# Refining a minibinder against an Aquitalea Zn-binding protein

The starting design is a 64-residue minibinder that lays a strand and a helix against its target, an Aquitalea Zn-binding protein involved in type VI secretion.

Target sequence, possibly one domain of the protein: MKRLIAVDGDKTTAGGTVHASGPGLIHGKKMAYENDPVSCPACGSTGQIICVGERHRLLSHGKRIALQDDECNCRCQPKPRLVVVGHANAHG

Starting design: GPPVNVEFDISKMSEDEMLDQLEIILDQLNKSKRERRRYRRIIKREYKRVKKEKGSPTVKIQIN

Co-folded model of the target and the binder:
Amino acid sequence: MKRLIAVDGDKTTAGGTVHASGPGLIHGKKMAYENDPVSCPACGSTGQIICVGERHRLLSHGKRIALQDDECNCRCQPKPRLVVVGHANAHG
Amino acid sequence: GPPVNVEFDISKMSEDEMLDQLEIILDQLNKSKRERRRYRRIIKREYKRVKKEKGSPTVKIQIN
Repeated sequence: MKRLIAVDGDKTTAGGTVHASGPGLIHGKKMAYENDPVSCPACGSTGQIICVGERHRLLSHGKRIALQDDECNCRCQPKPRLVVVGHANAHG
Repeated sequence: GPPVNVEFDISKMSEDEMLDQLEIILDQLNKSKRERRRYRRIIKREYKRVKKEKGSPTVKIQIN
């Protein structure tokens, strides 16, 4: 169950946008973390990332890294899910 | 798979936080126990170098 790491600018299933905090970067983009804000135009609210589902390791320090299919806790029902499309452009 | 470039701003995180996050990234990339041990050794060396040098507090690692 390997879910891609969410980054700054990733979208939700409702067209929301992740605003990642860092301090880690992957491919030069800030990695998103638990509780990072997600703007959601569909419901007009700003939500936050809720980490859901199984993870391979418990963090002993810091915040959990957000992954594909984590939830956005905004006013939308059902809660939108993070959509991670990978970190590489498909143009080879 | 294609190489993955990871950076950590160590002015904003401890070495332990960095190592925990690296381990999660390596798990997501399906790296073996031997590979994870190797990348941990590499990043600990880079952490020490960056801590000692003037300049950007950024630790960088490429994962293949």

The binder's first strand pairs with the target, its N5, E7 and D9 forming backbone hydrogen bonds with target H27, L25 and P23. On the first helix, I24 and I25 cover a hydrophobic patch of target I5, M31, L59 and I65, while D20, Q21 and Q28 add polar contacts around it. Residues belong to the binder unless marked as the target's.

All structures and effects here come from computation, not experiment. Each trial modifies the best design so far, called the reference.

## Trial 1: I25V

The binder bearing I25V is predicted to far outperform the starting design and becomes the reference. This helix position keeps its contact with target I5 and trades target M31 for I26, while F8 picks up target M31. Valine is still hydrophobic but one carbon smaller, which may let helix and strand settle better.

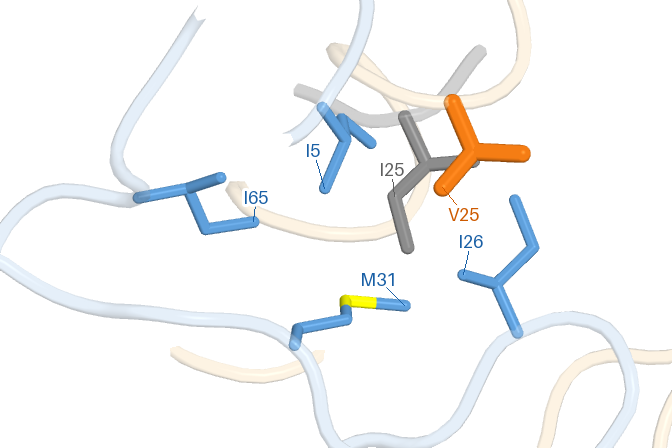
I25V beside target I5, I26, M31 and I65, with the old side chain gray, the new one orange and target residues blue. In every panel, a dashed line is a polar contact in that particular model; only those that persist from model to model count as bonds in the text.

## Trial 2: K52R

With K52R, predicted affinity is neither gained nor lost, and the reference stands. Neither side chain makes lasting contact with the target from this site on the second helix.

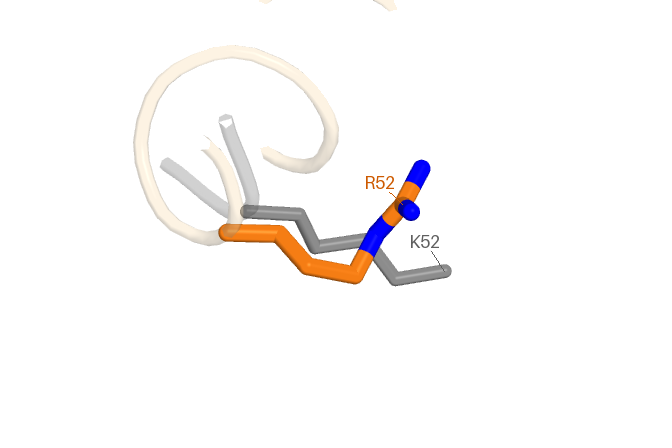
K52R, with no target residue near enough to draw.

## Trial 3: D16Y

The computed binding verdict on D16Y is much worse, so D16 stays. Aspartate only grazes target S60. Tyrosine rests against it, but D20 loses its hydrogen bond to that serine, and E17 and I24 lose target G62 and H56, respectively. The bulky ring may displace the helix.

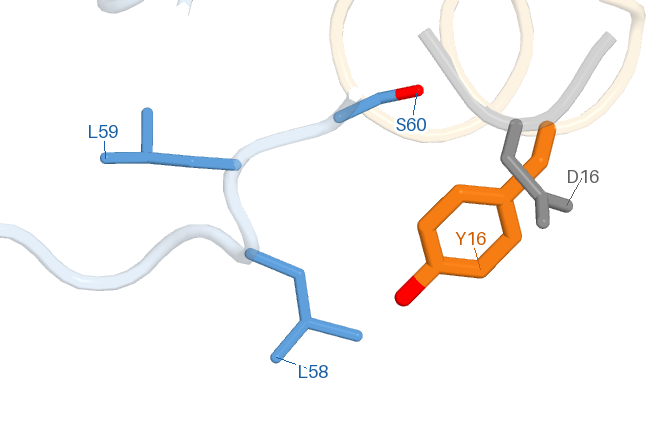
D16Y beside target L58, L59 and S60.

## Trial 4: E17N and Q28S

In silico, affinity declines with E17N and Q28S, and both are dropped. N17 only brushes target G62, where glutamate packed. S28 still touches target I5 but loses glutamine's hydrogen bond to its backbone and the contact with target L4. Lost reach at either helix position could be responsible.

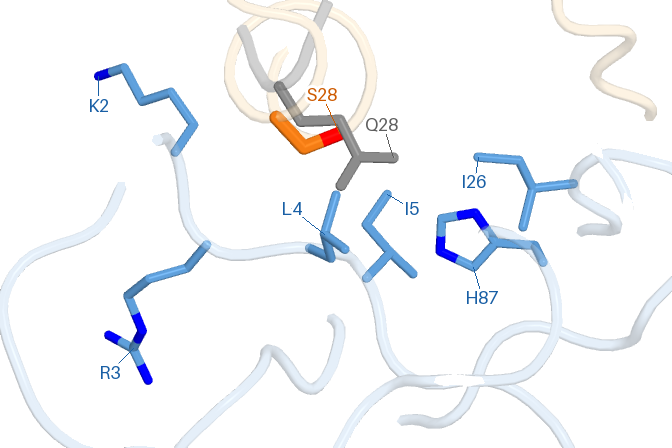
Q28S near target R3, L4 and I5.

## Trial 5: Q21N

The binder bearing Q21N is predicted to outperform the reference and replaces it. Asparagine keeps the hydrogen bond to target Y33 and the packing against target Y33 and I65. D16 and E17 gain target H61, although D20 loses hydrogen bonds to target L59 and S60. The shorter amide may fit more neatly, but the contacts do not clearly explain the gain.

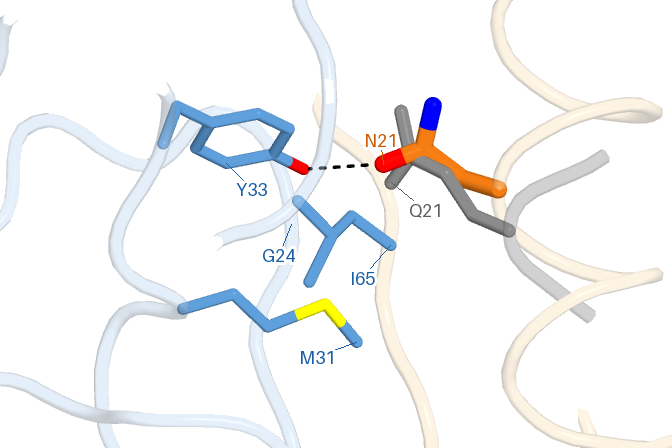
Q21N beside target M31, Y33 and I65.

## Trial 6: N5S

N5S leaves modelled affinity about where it was and is not kept. Serine makes the same strand hydrogen bond to target H27, which involves only backbone atoms.

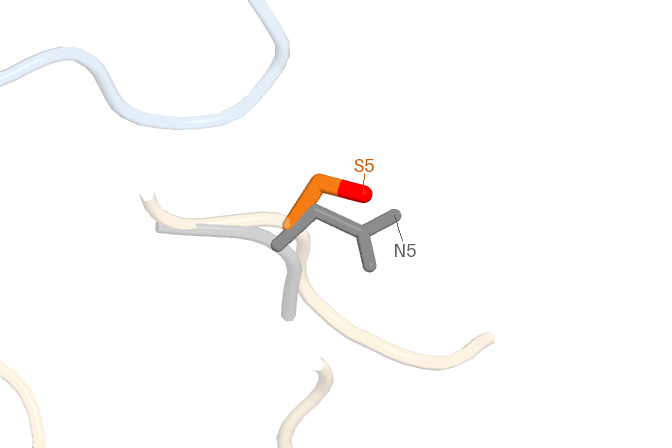
N5S, with no target residue within drawing range.

## Trial 7: N21A

Predicted binding worsens with N21A, so N21 stays. Alanine cannot hydrogen bond to target Y33 and hardly reaches either it or target I65. Shortening this side chain apparently helps only while those contacts survive.

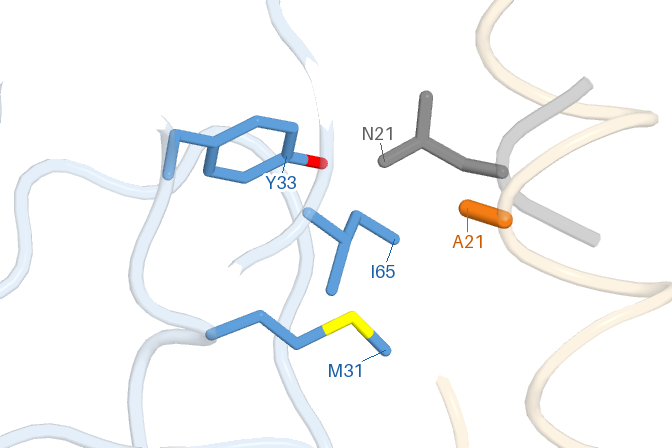
N21A beside target M31, Y33 and I65.

## Trial 8: Q28Y

The Q28Y variant's computed affinity falls far below that of the reference, which stands. Tyrosine still lies against target L4 and I5, but hydrogen bonds to the backbone of target H87 instead of target R3 and I5. Glutamine's flexible amide, both donor and acceptor, probably suits this stretch of backbone better.

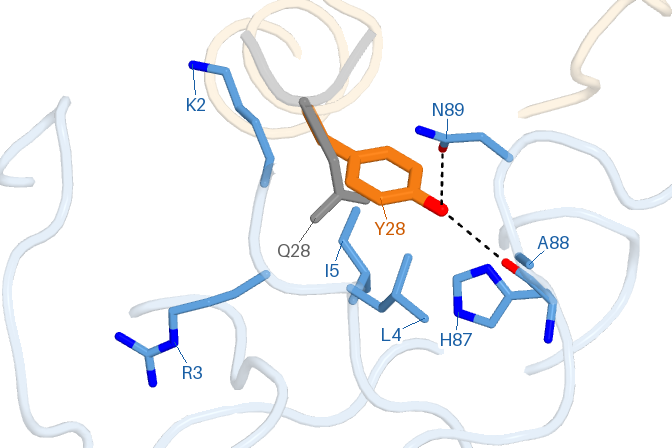
Q28Y near target R3, L4, I5 and H87.

## Trial 9: N5P and E7S

The binder bearing N5P and E7S is predicted to outperform the reference, and both substitutions carry forward. Backbone pairing with target H27 and L25 persists. P5 adds packing against target H27, S7 gives up packing against target L25, and D20 regains its hydrogen bonds to target L59 and S60. Proline can still accept a hydrogen bond and may stiffen the strand, though this trial cannot apportion credit.

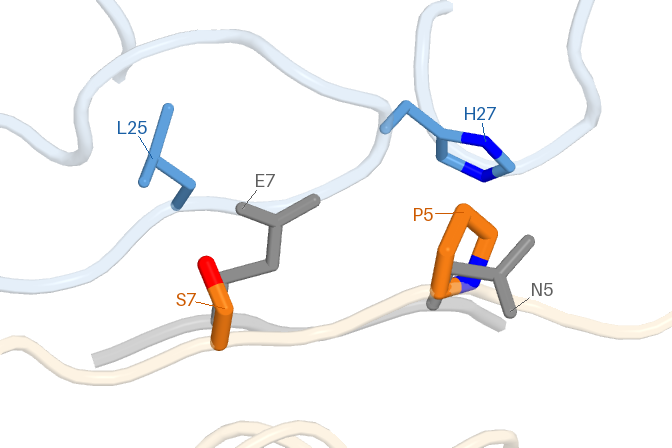
N5P and E7S beside target L25 and H27.

## Trial 10: V6A and Q28N

As a result of V6A and Q28N, predicted affinity drops, and neither is kept. Position 6 on the strand loses its faint contact with target M31, and F8 also parts from that methionine. N28 hydrogen bonds to the backbone of target R3 instead of I5. Either shortening could loosen the fit.

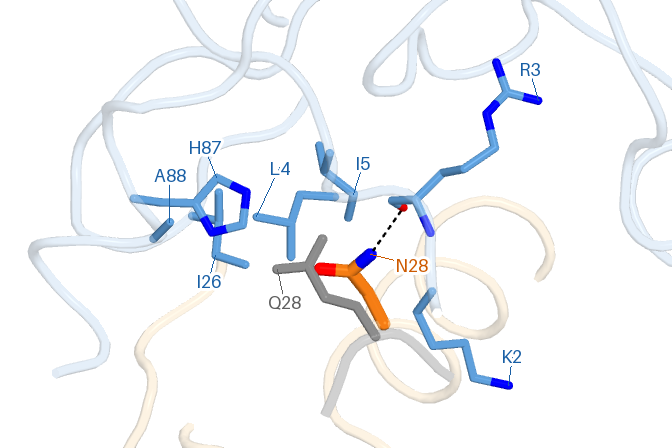
Q28N near target R3, L4 and I5.

## Trial 11: M13V

The modelled binding verdict on M13V is worse, so M13 stays. Both side chains touch target P23 from a binder loop, but with valine the helix contacts shift, and D20 loses hydrogen bonds to target L59 and S60. Trial 5 tolerated that loss, so the cause is unclear.

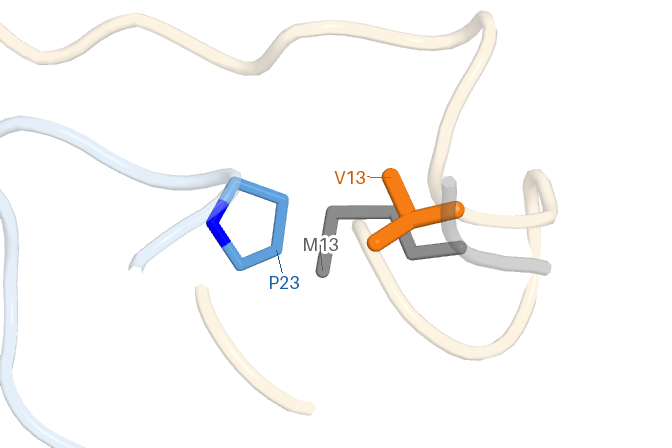
M13V beside target P23.

## Trial 12: E17M and N21Q

In silico, affinity declines sharply with E17M and N21Q, and the reference stands. M17 adds target H61 to its contact with target G62, and Q21 keeps asparagine's partners, but D20 loses its hydrogen bonds to target L59 and S60. Undoing the favorable Q21N plausibly contributes, while methionine's share is unknown.

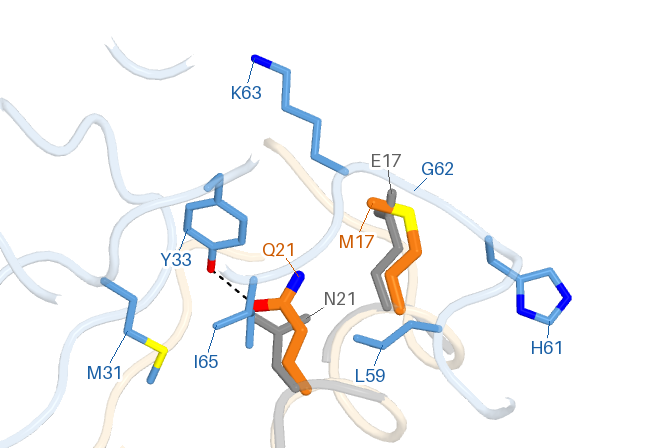
E17M and N21Q near target Y33, H61, G62 and I65.

## Trial 13: D9V and V25D

The binder bearing D9V and V25D is predicted to fall far short of the reference and is discarded. Previously D9 paired with the backbone of target P23 and V25 touched target I5. The variant cannot be placed reliably, so its contacts are unknown. Burying a charge in the hydrophobic patch is a likely cost, but D9V may also matter.

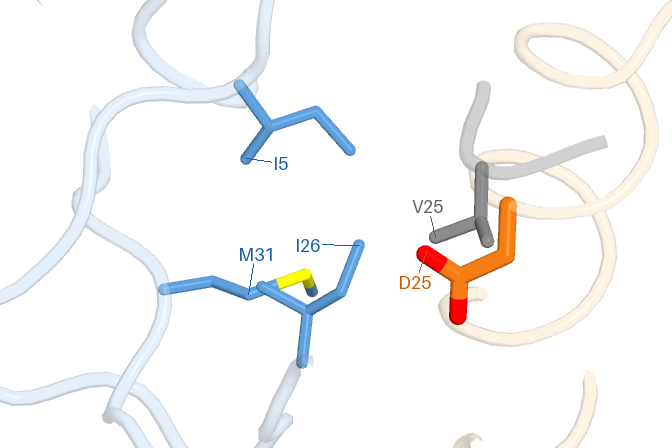
V25D with target I5, I26 and M31.

## Trial 14: I24Y

With I24Y, expected affinity is essentially unchanged, and I24 stays. Tyrosine keeps target H56 and I65, exchanges target I5 for R55 and L67, and hydrogen bonds to the backbone of target H56. This helix position seems to have room for a ring, with gains offsetting losses.

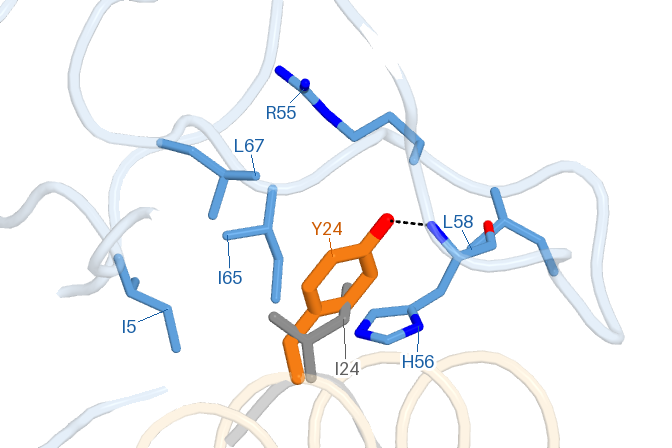
I24Y among target I5, R55, H56, I65 and L67.

## Trial 15: N21L and Q28W

Predicted binding worsens greatly with N21L and Q28W, and both are dropped. Leucine retains target I65 but loses target Y33. Tryptophan spreads onto target I26 and H87 but lacks the hydrogen bond to the backbone of target I5. Added hydrophobic surface apparently cannot replace these polar contacts.

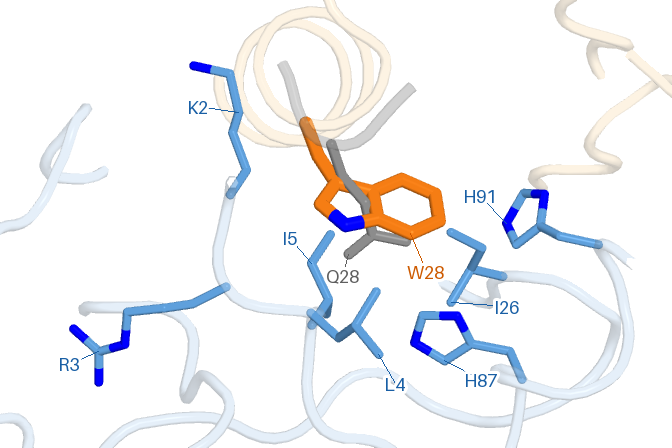
Q28W among target L4, I5, I26 and H87.

## Trial 16: V4A and F8Y

Computed affinity declines with V4A and F8Y, so the reference stands. A4 loses valine's contact with target I26 and only skims target H27, while Y8 keeps target G24 but loses target M31. Thinner packing at either strand position may explain the result, despite new contacts nearby.

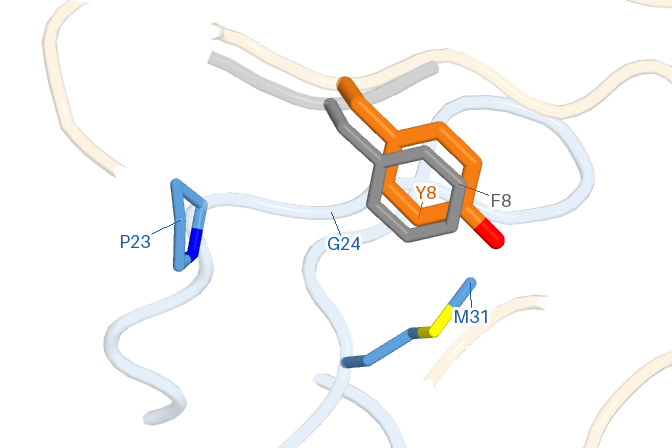
F8Y beside target P23, G24 and M31.

## Trial 17: S7T

The binder bearing S7T is predicted to perform like the reference and is not adopted. Threonine preserves the backbone hydrogen bond with target L25, and its extra methyl group adds no contact.

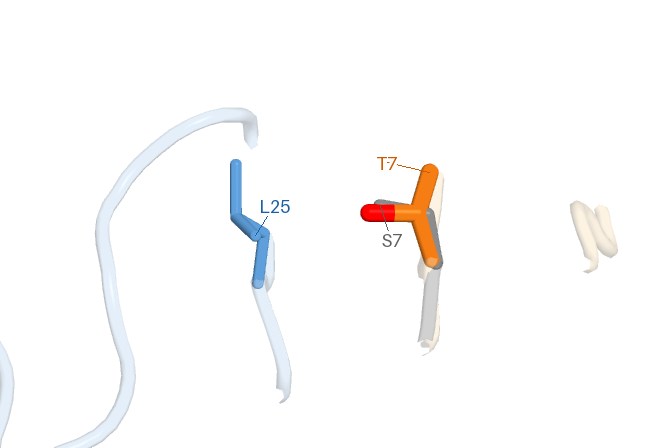
S7T beside target L25.

## Trial 18: S7E and N64Q

S7E and N64Q together bring no clear gain or loss in predicted affinity, and neither is kept. E7 holds the backbone pairing and again leans on target L25, while terminal position 64 has no stable target contact either way. Since restoring glutamate seems to cost little, N5P probably drove the gain in trial 9.

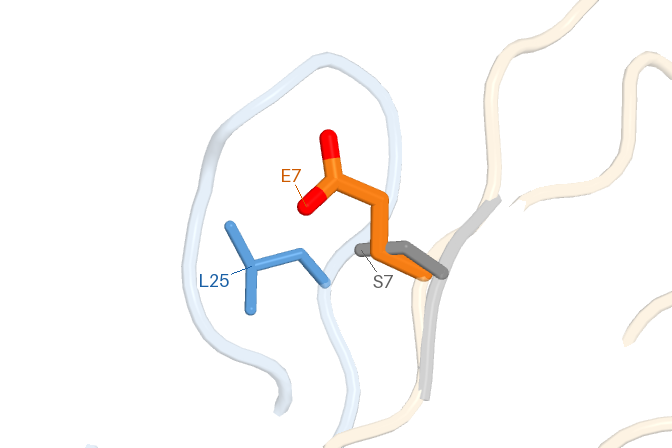
S7E beside target L25.

## The final design

The best design carries N5P, E7S, Q21N and I25V. It is predicted to bind far better than the start, and its interface is modelled with confidence.

Final sequence: GPPVPVSFDISKMSEDEMLDNLEIVLDQLNKSKRERRRYRRIIKREYKRVKKEKGSPTVKIQIN

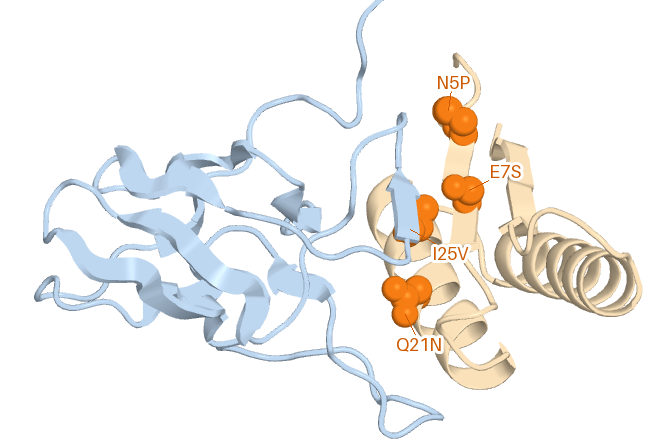
The final complex, with the target pale blue, the binder pale orange and the substituted side chains as orange spheres.

## What this target wants

The predictions favor a strand that pairs with target P23, L25 and H27 through binder positions 9, 7 and 5. Proline appears useful at 5, while 7 accepts serine, threonine or glutamate. Hydrophobic V4, F8 and M13 pack alongside and look worth keeping, although the first two were only changed together.

On the helix, the predictions favor a compact hydrophobic valine at 25 against target I5, and isoleucine or tyrosine at 24. Amides of the appropriate length flank them: asparagine at 21 for target Y33, and glutamine at 28 for the backbone of target I5. D20 adds hydrogen bonds to the target loop at L59 and S60.

The modelled results argue against tyrosine at 16 or 28, alanine at 21 and valine at 13. Paired substitutions also suggest avoiding a charge at 25, shorter side chains at 28, and hydrophobic replacements for the two amides.